# Reshaping a nanobody against the sulfurtransferase TusB

The target is TusB from Gammaproteobacteria, a small protein of the sulfur relay that modifies tRNA. The site combines a helical face with neighbouring strands and loops near the chain's C-terminus.

Target sequence: MTLHLIQRSPFSNSALKDCLNIIDSQDSILLMEDGVYGLQHSLMQQTKLTAYALQEDMTARGLTSKNSIKEIDYCEFVNLCSQHQHVISWY

Starting nanobody: QVQLQESGGGLVQAGGSLRLSCAASGRIDSNATMGWFRKAPGKEREFVAAIKLKRDKLYYADSVKGRFAFSRDNAKNTVYLQMNSLKPEDTAVYYCVALEEEKSSPRGRQIEIYWGQGTQVTVSS

Computed backbone of the complex, before any changes:
Amino acid sequence: MTLHLIQRSPFSNSALKDCLNIIDSQDSILLMEDGVYGLQHSLMQQTKLTAYALQEDMTARGLTSKNSIKEIDYCEFVNLCSQHQHVISWY
Amino acid sequence: QVQLQESGGGLVQAGGSLRLSCAASGRIDSNATMGWFRKAPGKEREFVAAIKLKRDKLYYADSVKGRFAFSRDNAKNTVYLQMNSLKPEDTAVYYCVALEEEKSSPRGRQIEIYWGQGTQVTVSS
């Protein structure tokens, strides 16, 4: 079970698309940094995967949580990393 | 490889203080996150505090805010957890953790999680 960290905007970068091409159905996605713009992208609308977005990065960009994507703080982010067998960052 | 070694645990009466130290071997990337977790018997490991090294941004679990203070000494490659106003509920093994991004991965940049061996903190009533 792997946690995938998307750190670039899907509107200008392929990080999210590349991740979704290899992701397992049991894996989770965390949107962080510019990756939080994925909240506005159709790629996130089609997924049934567990998905999170980092609250501090959303707040810095004026974004609000949408649909089933769970907003988490940094404490929860560190916990989440510790609970996954692997963590992979995508740029 | 990073190795983490905790120290400073012990027995203290409620209301007392302890200072935990975590020394890291090898270089820690300036973009790493270092932190503390604790595990009490019969409970899952829980987050206590963390620092993002790049800007020294600090994060605390609600249960310890105002009582615990996280700091670091770059020259000694060491982080500290000052624990004040200790309660019996703070009794646990405290683990230092480092989250560090590995360089040069063909599939993405893997985050490695390094754990210390743990140091026991016991708070008596």
């Amino acid at each position: 079970m792997t946690l995938h960290l998307i750190q670039r905007s899907p509107f200008s970068n392929s990080a999210l698309k590349d991740c979704l091409n290899i992701i397992d159905s049991q894996d989770s996605i965390l949107l962080m940094e510019d990756g939080v713009y994925g909240l506005q992208h159709s790629l996130m609308q089609q997924t049934k995967l567990t998905a999170y977005a980092l609250q501090e990065d959303m707040t810095a960009r004026g974004l609000t949580s949408k649909n089933s994507i769970k907003e988490i703080d940094y404490c929860e982010f560190v916990n989440l990393c510790s609970q996954h067998q692997h963590v992979i960052s995508w740029y | 490889q990073v190795q983490l070694q905790e120290s400073g645990g012990g027995l203290v009466q409620a209301g007392g203080s302890l200072r935990l130290s975590c020394a890291a071997s090898g270089r820690i990337d300036s973009n790493a996150t270092m932190g503390w977790f604790r595990k009490a018997p019969g409970k899952e490991r829980e987050f206590v505090a963390a620092i993002k090294l790049k800007r020294d941004k600090l994060y605390y679990a609600d249960s310890v805010k105002g009582r615990f203070a996280f700091s670091r000494d770059n020259a000694k490659n060491t982080v500290y957890l000052q624990m004040n106003s200790l309660k019996p509920e703070d009794t646990a093994v405290y683990y230092c953790v480092a989250l560090e991004e590995e360089k040069s991965s063909p599939r993405g940049r893997q985050i490695e999680i390094y754990w210390g061996q743990g140091t026991q903190v016991t708070v008596s009533s």

Every structure here is a model, and every verdict of better or poorer comes from computation, with no affinity measured. Numbering is sequential along each chain, not by an antibody scheme. Each candidate is made from, and compared with, the working design, meaning the best so far. Replacements are always in the binder.

## Candidate 1: T33S and Y59F

Q: Thr33 in CDR1 hydrogen-bonds to target Tyr74, while Tyr59 in CDR2 hydrogen-bonds to target Glu56 and rests against both. What if they become serine and phenylalanine?

A: The result is a poorer predicted binder, with no reliable pose. Phenylalanine lacks the hydroxyl for bonding to Glu56 and serine offers less packing surface, so either could be responsible.

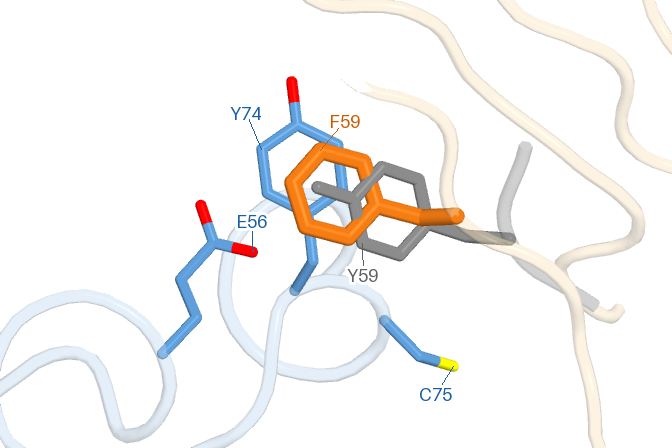
Y59F beside target Glu56, Tyr74 and Cys75, with the old side chain gray, the new one orange and target residues blue. Each close-up shows one of several predicted models, with close polar atoms joined by dashes; the description keeps to bonds found in a majority of the models.

## Candidate 2: I113W

Q: Ile113 in CDR3 lies against target Cys81. How does tryptophan fare there?

A: It makes a poorer predicted binder that cannot be placed with confidence. The indole ring may be too bulky for this spot against the helix.

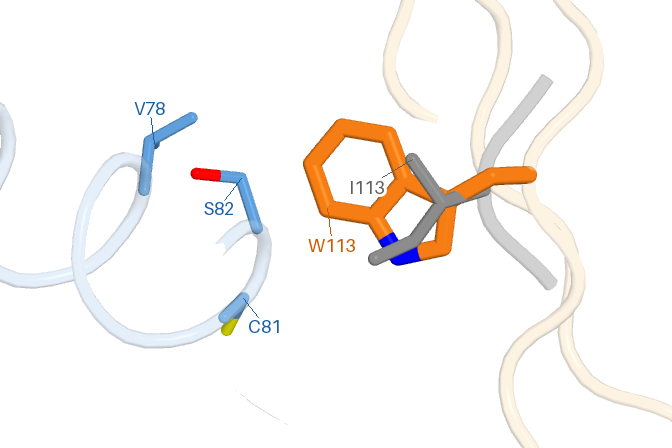
I113W with target Val78, Cys81 and Ser82.

## Candidate 3: Y59E and R109G

Q: Tyr59 bonds to target Glu56. In CDR3, Arg109 pairs its backbone with target Ser89 and leans on Tyr91. What do glutamate and glycine do in their places?

A: This candidate is a poorer predicted binder, and its pose is uncertain. Glutamate could repel Glu56, and glycine could loosen the paired backbone, but their effects cannot be separated.

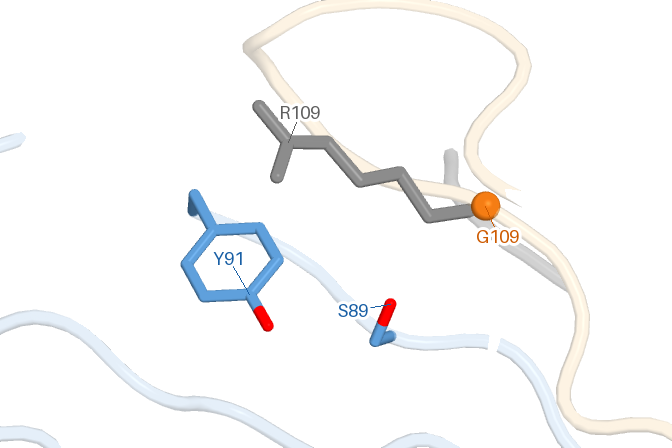
R109G with target Ser89 and Tyr91.

## Candidate 4: Q110I

Q: Gln110 in CDR3 only brushes target His86, Val87 and Ile88. Does isoleucine change anything?

A: Predicted binding is about the same, so the working design stays. Ile110 just grazes Val87, suggesting that this side chain contributes little.

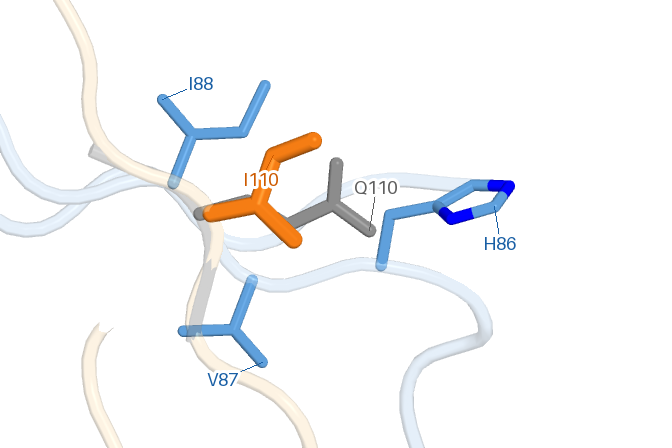
Q110I with target His86, Val87 and Ile88.

## Candidate 5: E101F

Q: Glu101 in CDR3 hydrogen-bonds to target Tyr91 and sits against it. What happens with phenylalanine?

A: A poorer predicted binder results, without a dependable pose. The ring cannot replace the carboxylate's hydrogen bonding, which probably matters here.

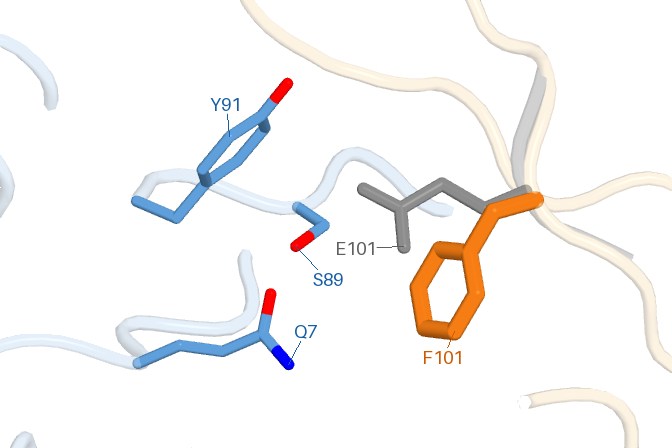
E101F with target Gln7, Ser89 and Tyr91.

## Candidate 6: R107F and I111D

Q: In CDR3, Arg107 lightly touches target Trp90, while Ile111 both packs against target Val87 and pairs with its backbone. What follows from phenylalanine and aspartate?

A: The pair gives a far poorer predicted binder with no trustworthy pose. Burying a charge against Val87 is a plausible cost, although losing Arg107 may also contribute.

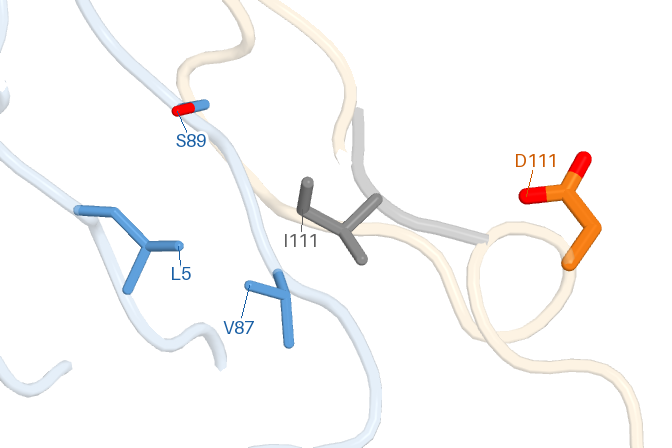
I111D, with the variant laid onto the earlier design's pose, beside target Leu5, Val87 and Ser89.

## Candidate 7: R55Y and G108S

Q: Arg55 in CDR2 has no consistent target contact, and Gly108 in CDR3 skims target Ile88 and Ser89. How do tyrosine and serine compare?

A: Together they make a better predicted binder, which becomes the working design. Tyr55 hydrogen-bonds to target Glu33, and Ser108 rests on target Trp90. Binder Lys52 gains a salt bridge to Glu33, while Arg107 gains one to target Asp18 and a backbone bond to Tyr91. Both loops appear better seated, though neither replacement can take the credit alone.

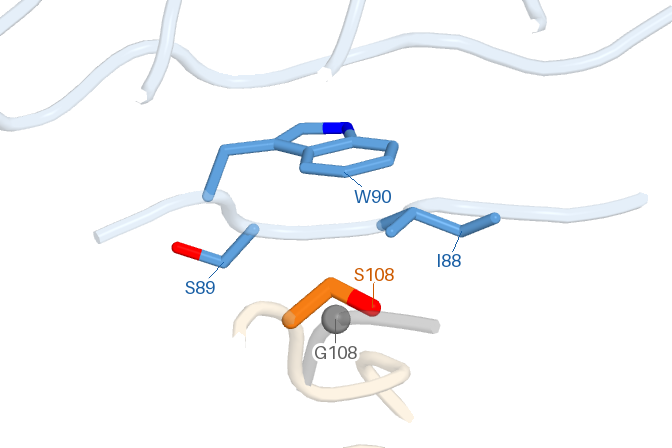
G108S with target Ile88, Ser89 and Trp90.

## Candidate 8: T33D

Q: Binder Thr33 hydrogen-bonds to target Tyr74 and packs against it. What does aspartate do there?

A: It yields a far poorer predicted binder. The hydrogen bond survives but the packing goes, so a small, uncharged side chain probably suits this aromatic neighbourhood better than a carboxylate.

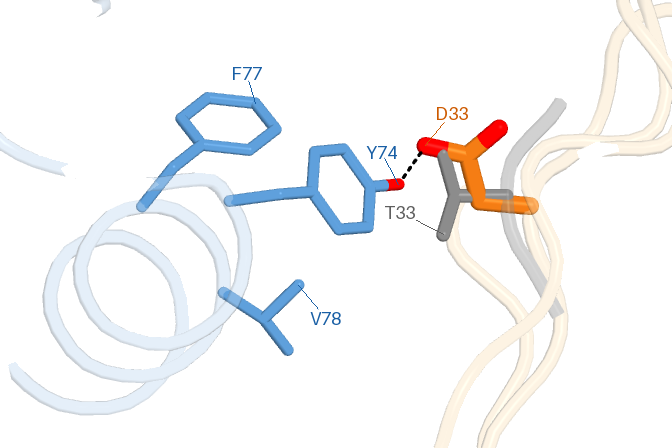
T33D with target Tyr74, Phe77 and Val78.

## Candidate 9: I111L

Q: Ile111 pairs with the backbone of target Val87 and now packs against Val87 and Ser89. What if it becomes its isomer, leucine?

A: This is a better predicted binder and is carried forward. Leu111 keeps the backbone bond and packing at Val87, and binder Leu99 gains contact with target Val78. However, Lys52 and Tyr55 lose their bonds to target Glu33. Leucine may let CDR3 settle more comfortably, but the contacts do not fully explain the gain.

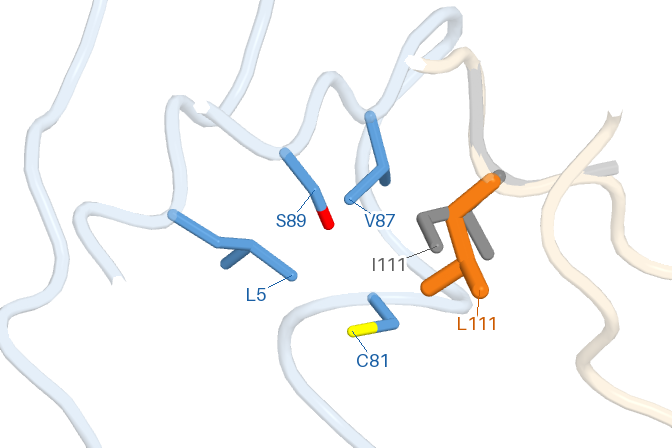
I111L with target Leu5, Cys81, Val87 and Ser89.

## Candidate 10: E101L

Q: Glu101 now hydrogen-bonds to target Gln7, Ser89 and Tyr91. How does leucine, of similar size, perform?

A: The candidate is a far poorer predicted binder. Leu101 hardly reaches Gln7 and Ser89, and new packing between binder Arg107 and target Asp18 does not compensate. As with phenylalanine, the likely cost is leaving polar groups without their partner.

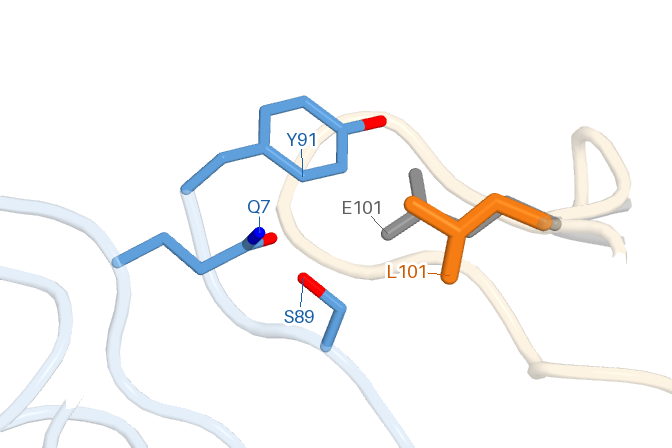
E101L with target Gln7, Ser89 and Tyr91.

## Candidate 11: Q110D and E112Y

Q: Gln110 grazes target His86 to Ile88, and Glu112, also in CDR3, makes no lasting contact. What comes of aspartate and tyrosine here?

A: They give a far poorer predicted binder, in a different pose. Neither new residue holds a target contact. The loop's shape may have changed, but the contacts reveal neither the cause nor the replacement responsible.

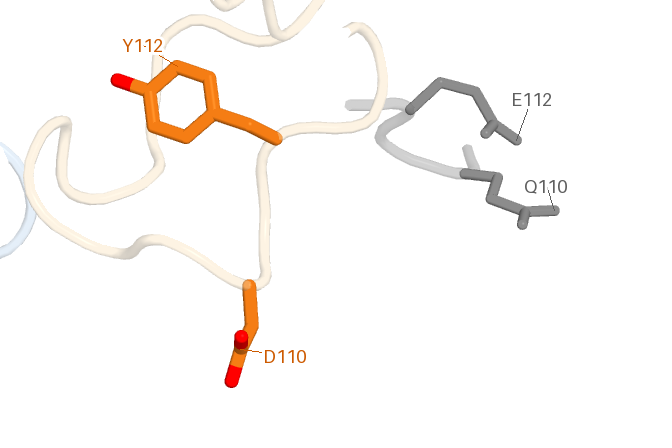
Q110D and E112Y, with the old binder laid onto the new pose and no target residue close enough to draw.

## Candidate 12: K52R

Q: Lys52 in CDR2 forms a salt bridge with target Glu56 and lies against Tyr74. Does arginine behave differently?

A: Arginine makes a better predicted binder, now the working design. Arg52 bridges target Glu33, Glu56 and Asp57 while staying against Tyr74. Binder Lys54 and Tyr55 also engage Glu33. The broad guanidinium group can bond in several directions, which probably suits this acidic cluster.

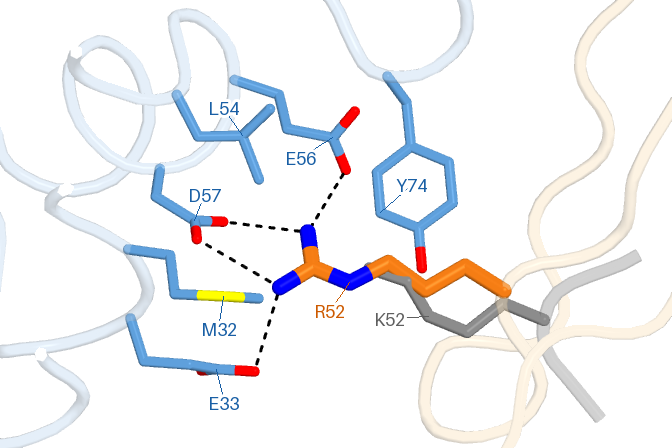
K52R with target Met32, Glu33, Leu54, Glu56, Asp57 and Tyr74.

## Candidate 13: S108T

Q: Ser108 rests on target Trp90. What does threonine's extra methyl group do?

A: It leaves predicted binding essentially unchanged, and serine stays. Thr108 also reaches target Ile88, and binder Leu111 meets target Cys81, but these additions bring no clear benefit.

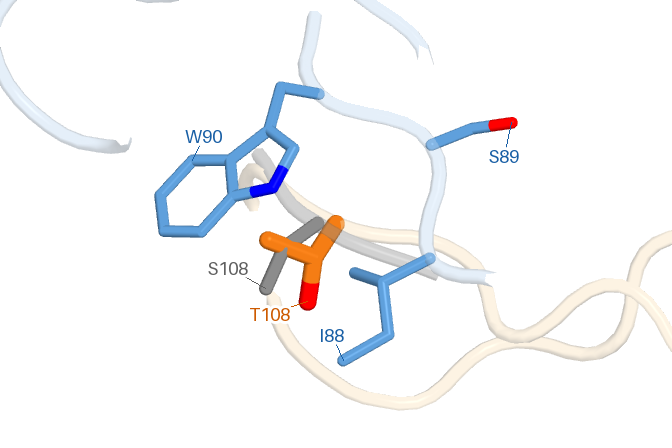
S108T with target Ile88, Ser89 and Trp90.

## Candidate 14: Q110Y

Q: Gln110 remains in faint contact with target His86, Val87 and Ile88. What about tyrosine?

A: An equivalent predicted binder results, and it is not adopted. Tyr110 does pack against His86 and Ile88, but contact at this edge seems to add little.

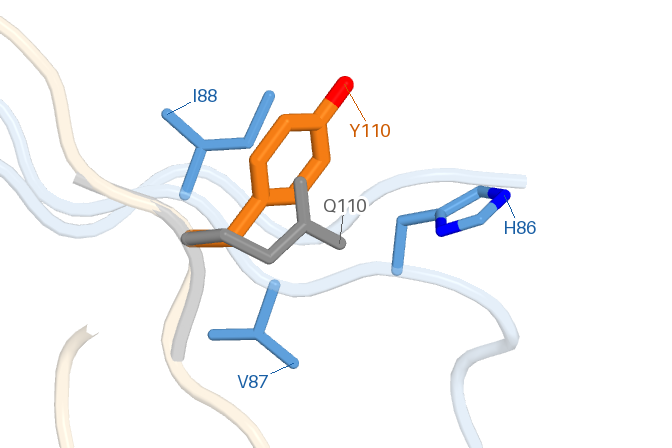
Q110Y with target His86, Val87 and Ile88.

## Candidate 15: Q110L

Q: With Gln110 still skimming that target strand, how does leucine compare?

A: Predicted binding holds level, so glutamine remains. Leu110 only brushes target Val87 and Ile88, and binder Leu99 loses contact with target Val78. The position appears to tolerate varied uncharged side chains.

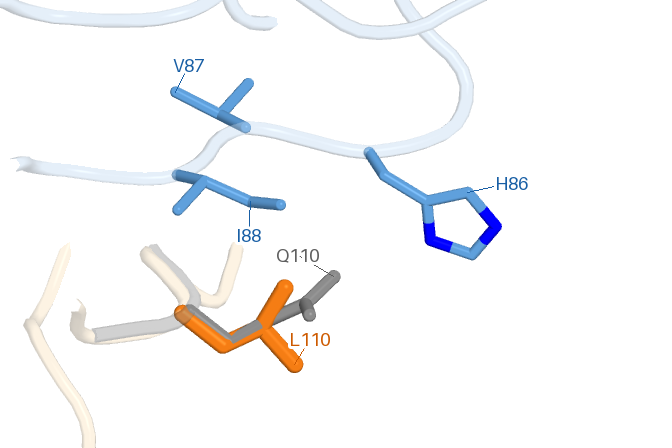
Q110L with target His86, Val87 and Ile88.

## Candidate 16: R52F

Q: Arg52 bridges target Glu33, Glu56 and Asp57 and packs against Tyr74. What happens with phenylalanine?

A: The outcome is a far poorer predicted binder. Phe52 packs against target Tyr74, Phe77 and Val78 but cannot form salt bridges, although binder Lys57 picks up Glu56. Binder Thr33 loses its bond to Tyr74, and Phe47 and Leu99 lose Val78. The ring probably both leaves acidic groups unpaired and displaces its neighbours.

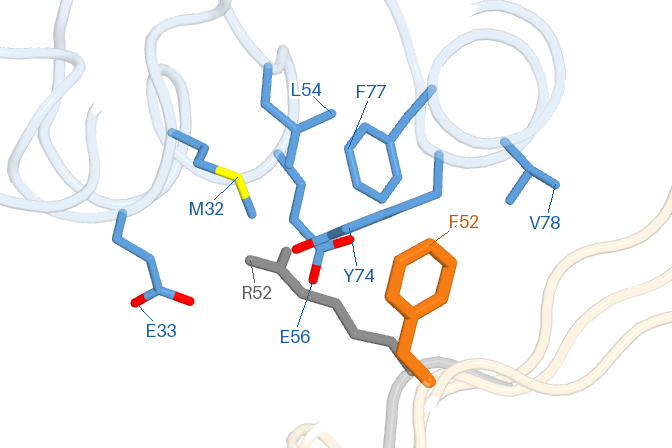
R52F with target Met32, Glu33, Leu54, Glu56, Tyr74, Phe77 and Val78.

## Candidate 17: P106M

Q: Pro106 in CDR3 makes glancing contact with target Tyr91. What does methionine change?

A: This is a comparable predicted binder, and proline stays. Met106 finds no steady partner, suggesting a peripheral position, while binder Thr33 regains packing against target Tyr74.

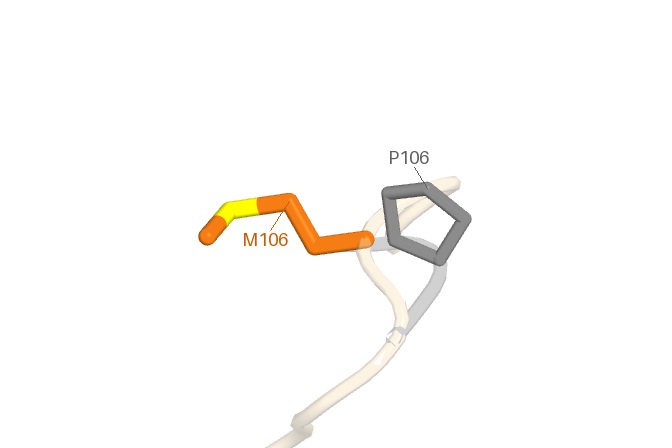
P106M, with no target residue close enough to draw.

## The final design

The best overall is candidate 12, carrying K52R, R55Y, G108S and I111L. It is a far better predicted binder than the start, with a confidently modelled interface.

Final nanobody: QVQLQESGGGLVQAGGSLRLSCAASGRIDSNATMGWFRKAPGKEREFVAAIRLKYDKLYYADSVKGRFAFSRDNAKNTVYLQMNSLKPEDTAVYYCVALEEEKSSPRSRQLEIYWGQGTQVTVSS

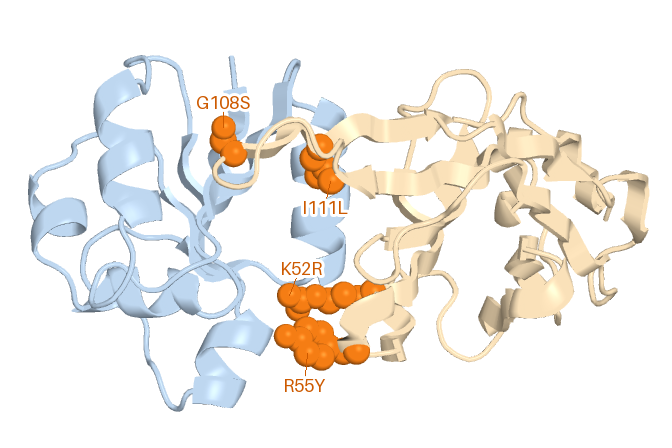
The whole final complex, with the target pale blue, the binder pale orange and side chains that differ from the start as orange spheres.

## What TusB wants from a binder

At the target's acidic cluster of Glu33, Glu56 and Asp57, the predictions favor positive charge and hydrogen-bond donors. Arginine is preferred at binder position 52, with Lys54, Tyr55 and Tyr59 nearby. Beside target Tyr74, they favor the small, uncharged Thr33.

The target helix from Cys75 to Ser82 is covered by the binder's hydrophobic Phe37, Phe47, Leu99 and Ile113, though the framework phenylalanines and Leu99 are never varied. Along the terminal strand, the models pair binder backbone at 107, 109 and 111 with target Tyr91, Ser89 and Val87. They favor leucine at 111 and glutamate at 101, and accept serine or threonine at 108.

The predictions argue against hydrophobic replacements at 52 or 101, aspartate at 33 and tryptophan at 113. Aspartate at 110 or 111 and changes to Tyr59 are suspect, but appear only in paired replacements. Single replacements at 106 and 110 offer no predicted gain, even when they add contact.